User: How can a small protein grip a surface where greasy strand side chains lie beside a helix carrying both acids and a lysine? The target is a bacterial aminoglycoside phosphotransferase, possibly just one domain of it, and the binder has 70 residues.

Target sequence: MNLGEPMAKGNTAEIYLYDNKIVKLFKEYLPGTESMNEAKKQKYAYSCGLPVPNVFEVTKIHDRQAIIMEYVKGVS

Starting binder: MKIYRLKDGTIIVIEDFDPTKAGASAPVTIFDPAGREHEHRLVAVRDPDGNTFLIVHGHTDNDRFEPVND

The two are predicted to dock like this:
């Protein structure tokens, strides 16, 4: 899977637009449970009605932890 | 600061921030119906069309997403 260039970079993760979805790709040095814990937090926030994307999948891409989520176009 | 009360007793506290500013973030605290405190950050990410969407990112206060210019 080739994600191309990220749209945004942070200290612990990078954000990609791929196949009309958002991919949050975590840095290699993070604990192996990082993506699962982060996804749980976002799923909970989504269920509470916060304007954040729905999480579709927690997976690994080239051995890096990743969250695949809805691409909510345009507004906050 | 905005405070939202859900009908199940959940309370959401969101600090004001400008989501159109690249790298913007703000703390969010969610108090569940049992009274437990869940801390998150809402972080703004700029999409390729120049609009902004929010994600939850639970790391330190200084971990923000800067747009990639090239």
């Amino acid at each position: 899977m080739n994600l191309g260039e990220p749209m945004a970079k942070g200290n612990t993760a990078e954000i990609y637009l791929y196949d009309n979805k958002i991919v949050k790709l975590f840095k290699e040095y993070l604990p192996g449970t990082e993506s699962m814990n982060e996804a749980k937090k976002q799923k909970y926030a989504y269920s509470c009605g916060l304007p954040v994307p729905n999480v579709f999948e927690v997976t690994k891409i080239h051995d890096r932890q990743a969250i695949i989520m809805e691409y909510v176009k345009g507004v906050s | 600061m905005k405070i939202y009360r859900l009908k199940d007793g959940t309370i959401i506290v969101i600090e004001d921030f400008d989501p159109t500013k690249a790298g913007a973030s703000a703390p969010v605290t969610i108090f569940d119906p049992a009274g437990r405190e869940h801390e998150h950050r809402l972080v703004a990410v700029r999409d390729p069309d120049g609009n902004t969407f929010l994600i939850v990112h639970g790391h330190t206060d200084n971990d923000r997403f800067e747009p990639v210019n090239d």

Advisor: It has to cover the nonpolar patches while finding partners for the polar groups it buries. All structures and outcomes here are computed from modelled interfaces, not measured. Each variant replaces binder residues in the baseline, the best design up to that point.

User: What happens with Leu54 to Met, in the binder's fifth strand?

Advisor: It is predicted to destabilize the complex severely. Leu54 only grazes target Pro51, Val52 and Pro53, yet with methionine the model finds no reliable binding arrangement. Leucine's branched shape may help support the binder's own strand.

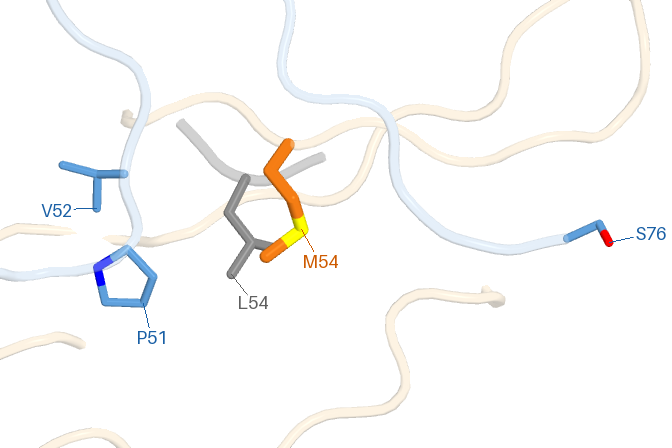
Leu54 to Met near target Pro51, Val52 and Ser76, with the old side chain gray, the new one orange and target residues blue. Each close-up shows one of several predicted models, with close polar atoms joined by dashes; the text goes by what most predictions agree on, which may be fewer bonds.

User: And His38 to Val, in the fourth strand?

Advisor: The predicted effect is strongly negative. His38 rests against Tyr44 on a target helix, and the variant has no dependable placement. A short valine probably cannot reproduce that contact between rings.

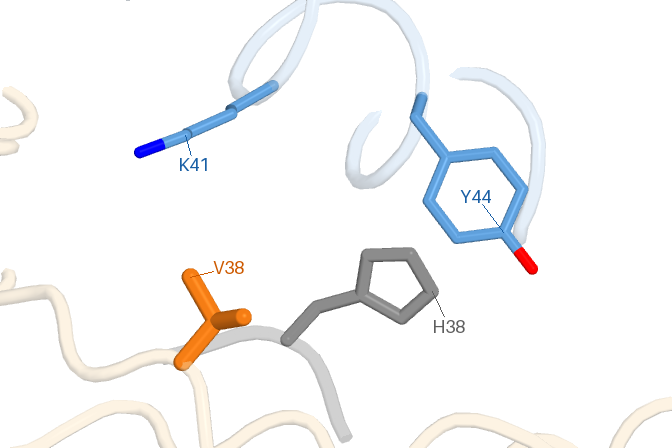
His38 to Val beside target Lys41 and Tyr44.

User: What about Ile30 to Ala, Arg46 to Leu and Phe65 to Leu together?

Advisor: This variant is much less likely to bind, by the model. In the baseline, Ile30 covers target Tyr44 and Cys48, Arg46 skims target Met7, and Phe65 lies across target Lys9, Gly10, Ala13 and Ile15. No credible complex emerges. Shrinking two hydrophobic anchors could explain that, but the replacements cannot be judged separately.

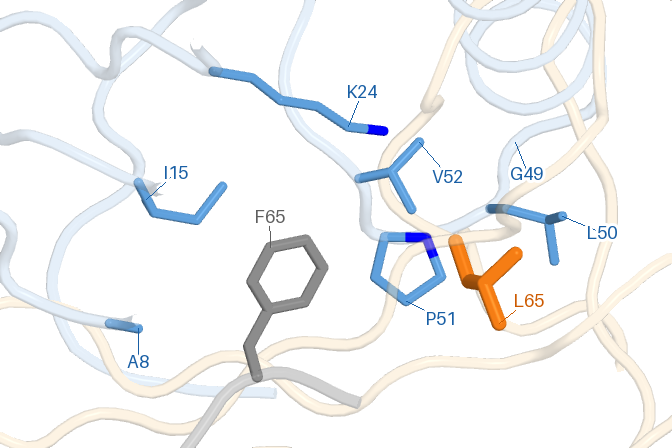
Phe65 to Leu, overlaid on the baseline pose, with target Ala8, Ile15 and Lys24 among the residues drawn.

User: Suppose the strands take Ile30 to Phe, His40 to Leu and Phe53 to Val.

Advisor: The combination is predicted to be neutral, so the baseline stays. Phe30 keeps target Tyr44 and trades Cys48 for Ala45, while Leu40 meets target Lys41 as histidine did. Position 53 leaves target Met7 and Ile22 for Tyr71. Elsewhere, binder Pro19 and Thr20 reach the target's terminal loop, while binder Ile55 loses target Pro53. Gains and losses may cancel.

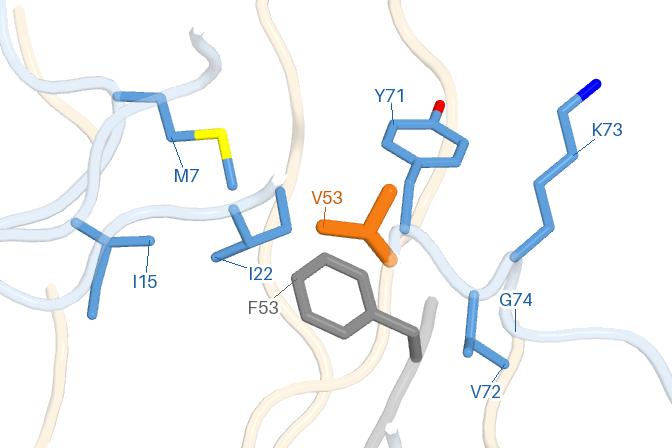
Phe53 to Val amid target residues including Met7, Ile22 and Tyr71.

User: How do Leu6 to Phe, Leu42 to Ala and Val56 to Ala fare?

Advisor: Together they are expected to give a far weaker binder. Leu6 sits against target Cys48, Leu42 brushes target Val52, and Val56 nestles among target Lys41, Gln42 and Val52. The variant cannot be placed with confidence. Two alanines might leave a cavity over Val52, though the bulkier Phe6 could also be responsible.

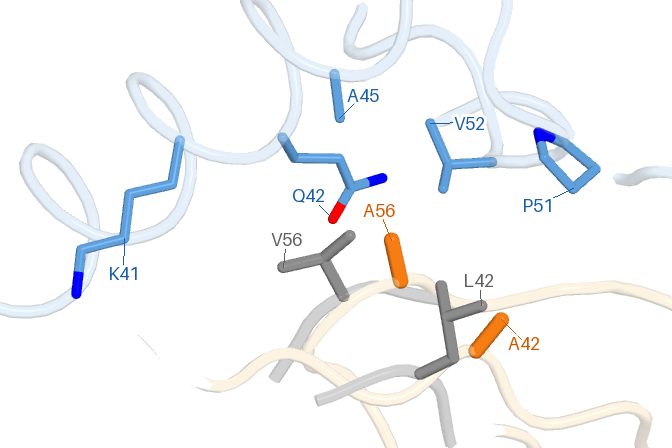
Val56 to Ala and Leu42 to Ala near target Lys41, Gln42 and Val52.

User: What does Leu54 to Thr do?

Advisor: It is predicted to be highly deleterious. Leucine's light touch on target Pro51 through Pro53 gives way to an uncertain arrangement. Since both a small polar residue and a flexible nonpolar one fare poorly, shape seems to matter here as well as hydrophobicity.

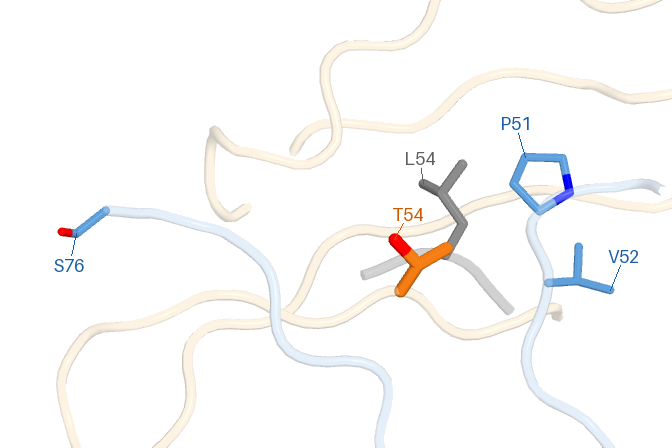
Leu54 to Thr near target Pro51, Val52 and Ser76.

User: And Glu66 to Val, in the loop near the binder's end?

Advisor: This is predicted to stabilize the complex, and it becomes the baseline. Either residue forms a backbone hydrogen bond with target Lys9. Valine favors an extended backbone, so it may prepare this segment for pairing. Elsewhere, binder Thr52 and His59 gain hydrogen bonds to target Val75 and Glu38, respectively, while binder Ile12 loses target Leu50.

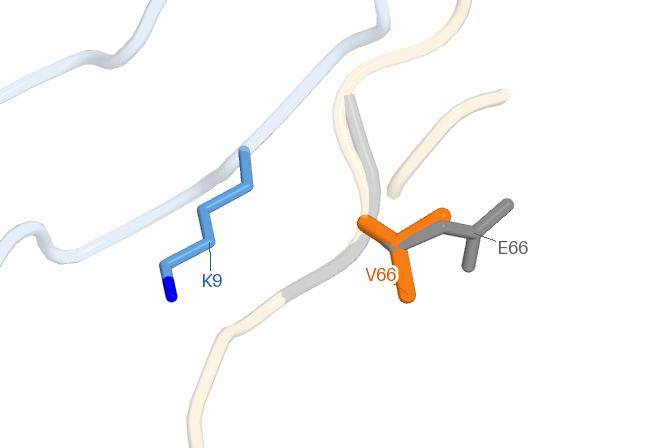
Glu66 to Val beside target Lys9.

User: With Val66 in place, what about Asp61 to Arg, also in a loop?

Advisor: The model makes binding far less likely. Asp61 has only a glancing contact with target Thr12, and the arginine variant finds no convincing position on the target. The contacts do not explain why.

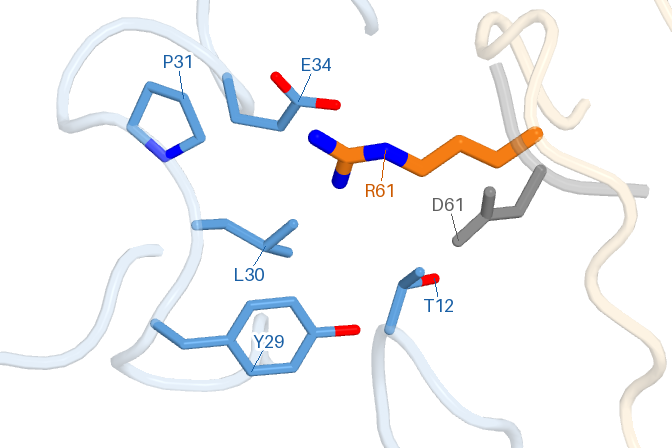
Asp61 to Arg near target Thr12, Leu30 and Glu34.

User: What comes of Leu6 to Thr, Asp32 to Met and Glu39 to Leu?

Advisor: A large destabilization is predicted. Leu6 covers target Cys48, while Asp32 and Glu39 lie at the fringes of target Tyr44 and Lys41. The modelled complex becomes unreliable. Lost hydrophobic cover or the removal of two acids could contribute, but neither is isolated.

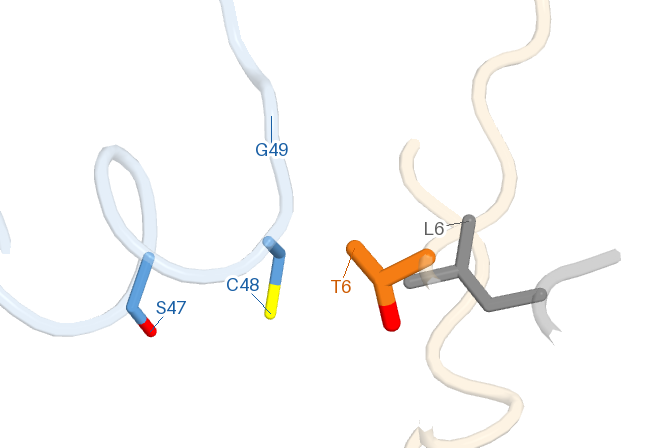
Leu6 to Thr, overlaid on the baseline pose, near target Ser47, Cys48 and Gly49.

User: How about His57 to Asp, in the fifth strand?

Advisor: The expected result is a much weaker binder. His57 hydrogen bonds with target Thr12, Lys24 and Glu38, whereas the aspartate variant has no trustworthy pose. Histidine can both donate and accept hydrogen bonds. Aspartate is shorter, normally only accepts, and would probably repel Glu38.

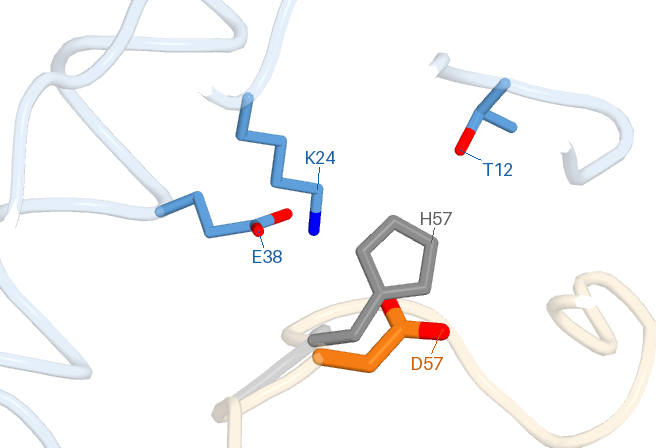
His57 to Asp among target Thr12, Lys24 and Glu38.

User: And Asp32 to Ile alone, in the third strand?

Advisor: Its predicted effect is sharply negative. Asp32 hardly reaches target Tyr44, yet isoleucine leaves the binder without a well-defined placement. Both variants with a hydrophobic residue here fare badly, so aspartate may support the binder's local structure.

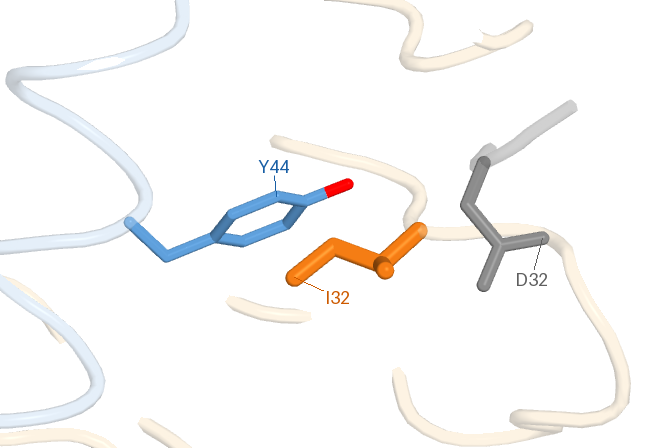
Asp32 to Ile, overlaid on the baseline pose, beside target Tyr44.

User: What if Asn51 to Ala, Gly58 to Asp and Asp61 to Arg come together?

Advisor: The set is predicted to be beneficial, and all three are carried forward. Ala51 keeps target Gly74 and Val75 but lets go of Ser76. Asp58 retains glycine's backbone hydrogen bond to target Glu38 and forms a salt bridge with target Lys41, despite lying near the like charges of Glu34 and Glu38. Arg61 now rests on target Thr12 and pairs with Glu34.

Because Arg61 alone was strongly unfavorable, its effect depends on its companions. Perhaps Asp58 positions the loop so that both charges find partners.

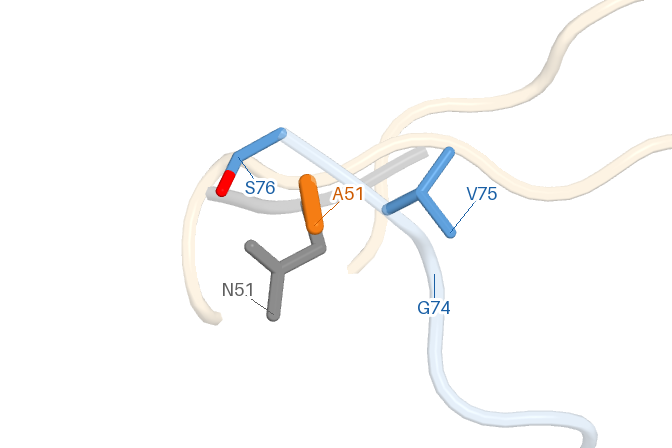
Asn51 to Ala beside target Gly74, Val75 and Ser76.

User: From there, what about Leu54 to Ile, Asp58 to Thr and Phe65 to Leu?

Advisor: These are predicted to destabilize the complex greatly, and no clear binding mode remains. They remove the salt bridge to target Lys41, take away the ring over target Ala13 and Ile15, and reshape the residue skirting target Pro51. Position 54 has already proved sensitive, but any of the three could contribute.

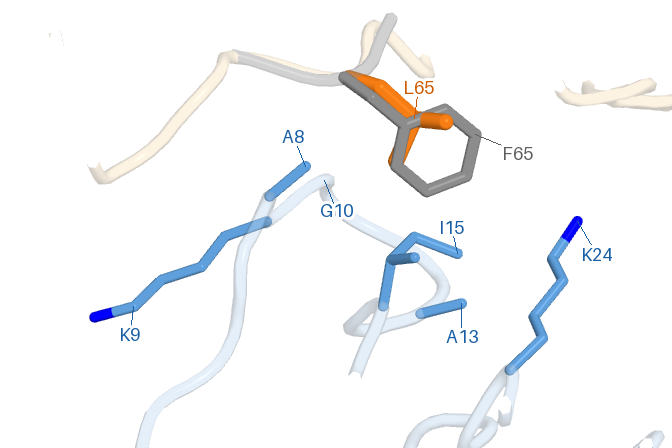
Phe65 to Leu near target Lys9, Gly10, Ala13 and Ile15.

User: What does Val68 to Ile do in the binder's tail?

Advisor: By the model, it makes binding much less likely. Both residues lie along target Pro6 through Lys9 and form a backbone hydrogen bond with Met7. The extra carbon may strain a snug fit, but the unchanged contacts offer no explanation.

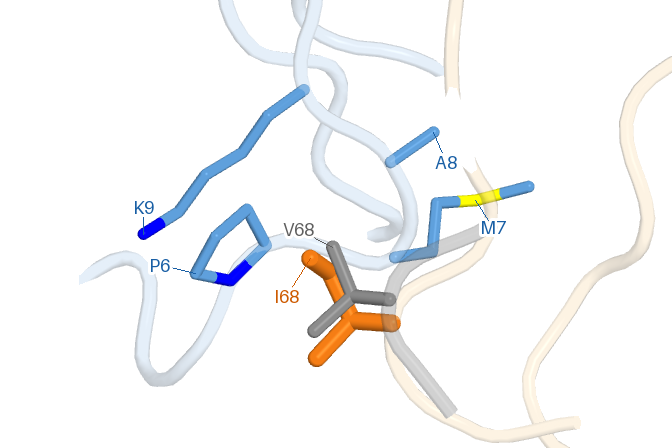
Val68 to Ile along target Pro6, Met7, Ala8 and Lys9.

User: And His40 to Met, in the fourth strand?

Advisor: This is expected to be a stronger binder, and Met40 joins the baseline. Like histidine, it lies against target Lys41, and its flexible nonpolar chain may fit lysine's hydrocarbon stem better. Binder Ile12 also regains target Leu50, and the backbone of binder Glu39 gains a hydrogen bond to Lys41.

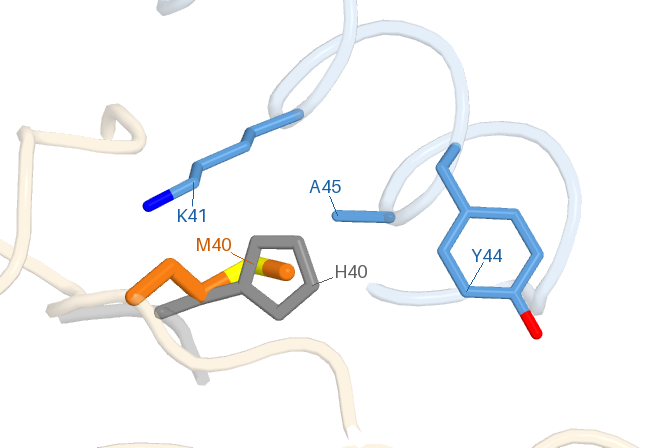
His40 to Met near target Lys41, Tyr44 and Ala45.

User: What about Met40 to Leu, Arg46 to Tyr and Asp63 to Glu?

Advisor: The predicted effect is large and negative. Leu40 still meets target Lys41, and Glu63 preserves aspartate's hydrogen bonds to target Asn11 and Thr12. Tyr46 has no steady contact where arginine skimmed target Met7. Other binder residues lose their hold on target Cys48 and Leu17, while contacts shift along the target's terminal loop. The binder may be seated less well, but no single cause stands out.

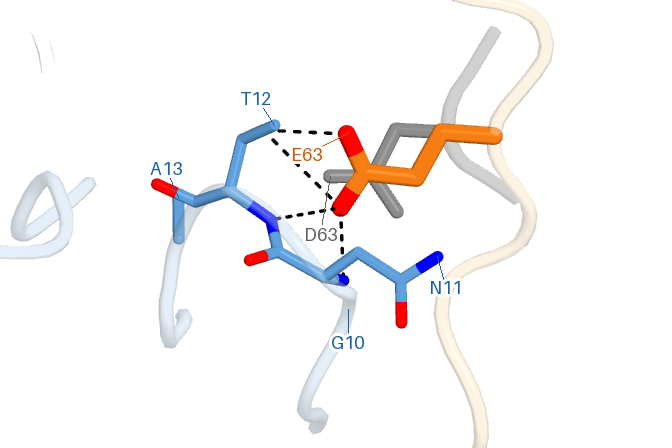
Asp63 to Glu beside target Gly10, Asn11, Thr12 and Ala13.

User: And Met40 to Phe, Asp58 to Ser and Arg61 to Asp?

Advisor: The predicted effect is about nil, leaving the baseline in place. Phe40 extends from target Lys41 to Ala45 and Leu50. Ser58 keeps the backbone bond to target Glu38, shedding both the Lys41 salt bridge and the like charge near Glu34. Asp61 loses arginine's pairing with Glu34 and makes no lasting contact. Broader packing and less repulsion may offset the lost salt bridges.

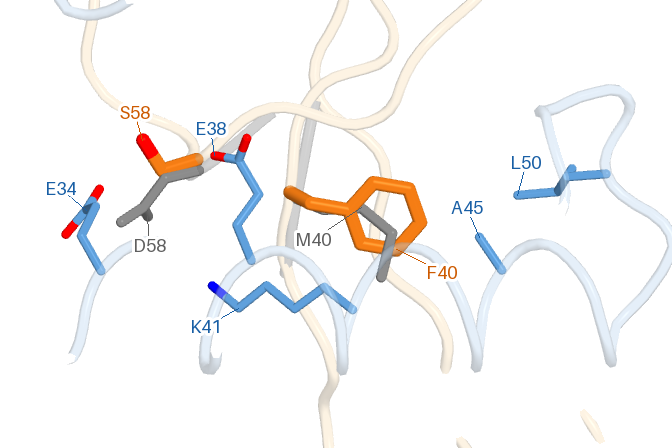
Asp58 to Ser and Met40 to Phe near target Glu34, Glu38, Lys41, Ala45 and Leu50.

User: Which design is best overall?

Advisor: The one carrying His40 to Met, Asn51 to Ala, Gly58 to Asp, Asp61 to Arg and Glu66 to Val. It is predicted to be a far stronger binder than the starting design, with a confidently modelled interface.

Final binder: MKIYRLKDGTIIVIEDFDPTKAGASAPVTIFDPAGREHEMRLVAVRDPDGATFLIVHDHTRNDRFVPVND

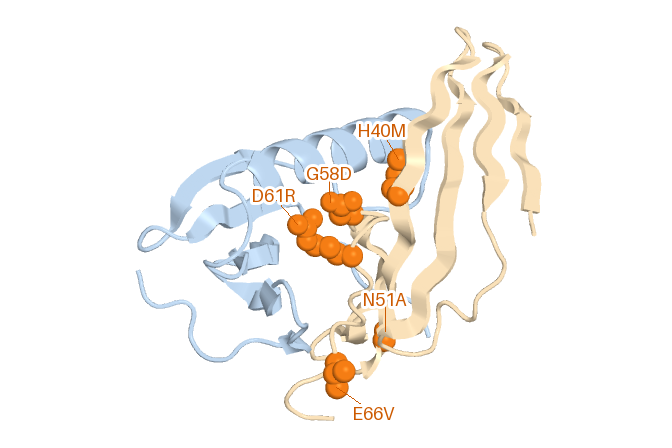
The final complex, with the target pale blue, the binder pale orange and side chains that differ from the start as orange spheres.

User: So what does this target want from a binder?

Advisor: The predictions favor nonpolar cover around a polar center. On the helical side, binder Ile30 and His38 cover target Tyr44, Met40 lies along target Lys41, and Val56 fills the space by target Val52. Along the target's first strand, binder Phe65 supplies an aromatic ring, while Val66 and Val68 pair through their backbones.

At the center, the model favors binder His57 between target Lys24 and Glu38, with binder Asp63 bonding to the target's Asn11 and Thr12 loop. Binder Asp58 and Arg61 complement target Lys41 and Glu34, although a combination lacking both salt bridges does about as well.

The predictions argue against an acid at binder position 57, isoleucine at 68, valine at 38, and Arg61 without its accompanying replacements. They also favor keeping binder Leu54 and Asp32, which appear to matter far more than their faint target contacts suggest.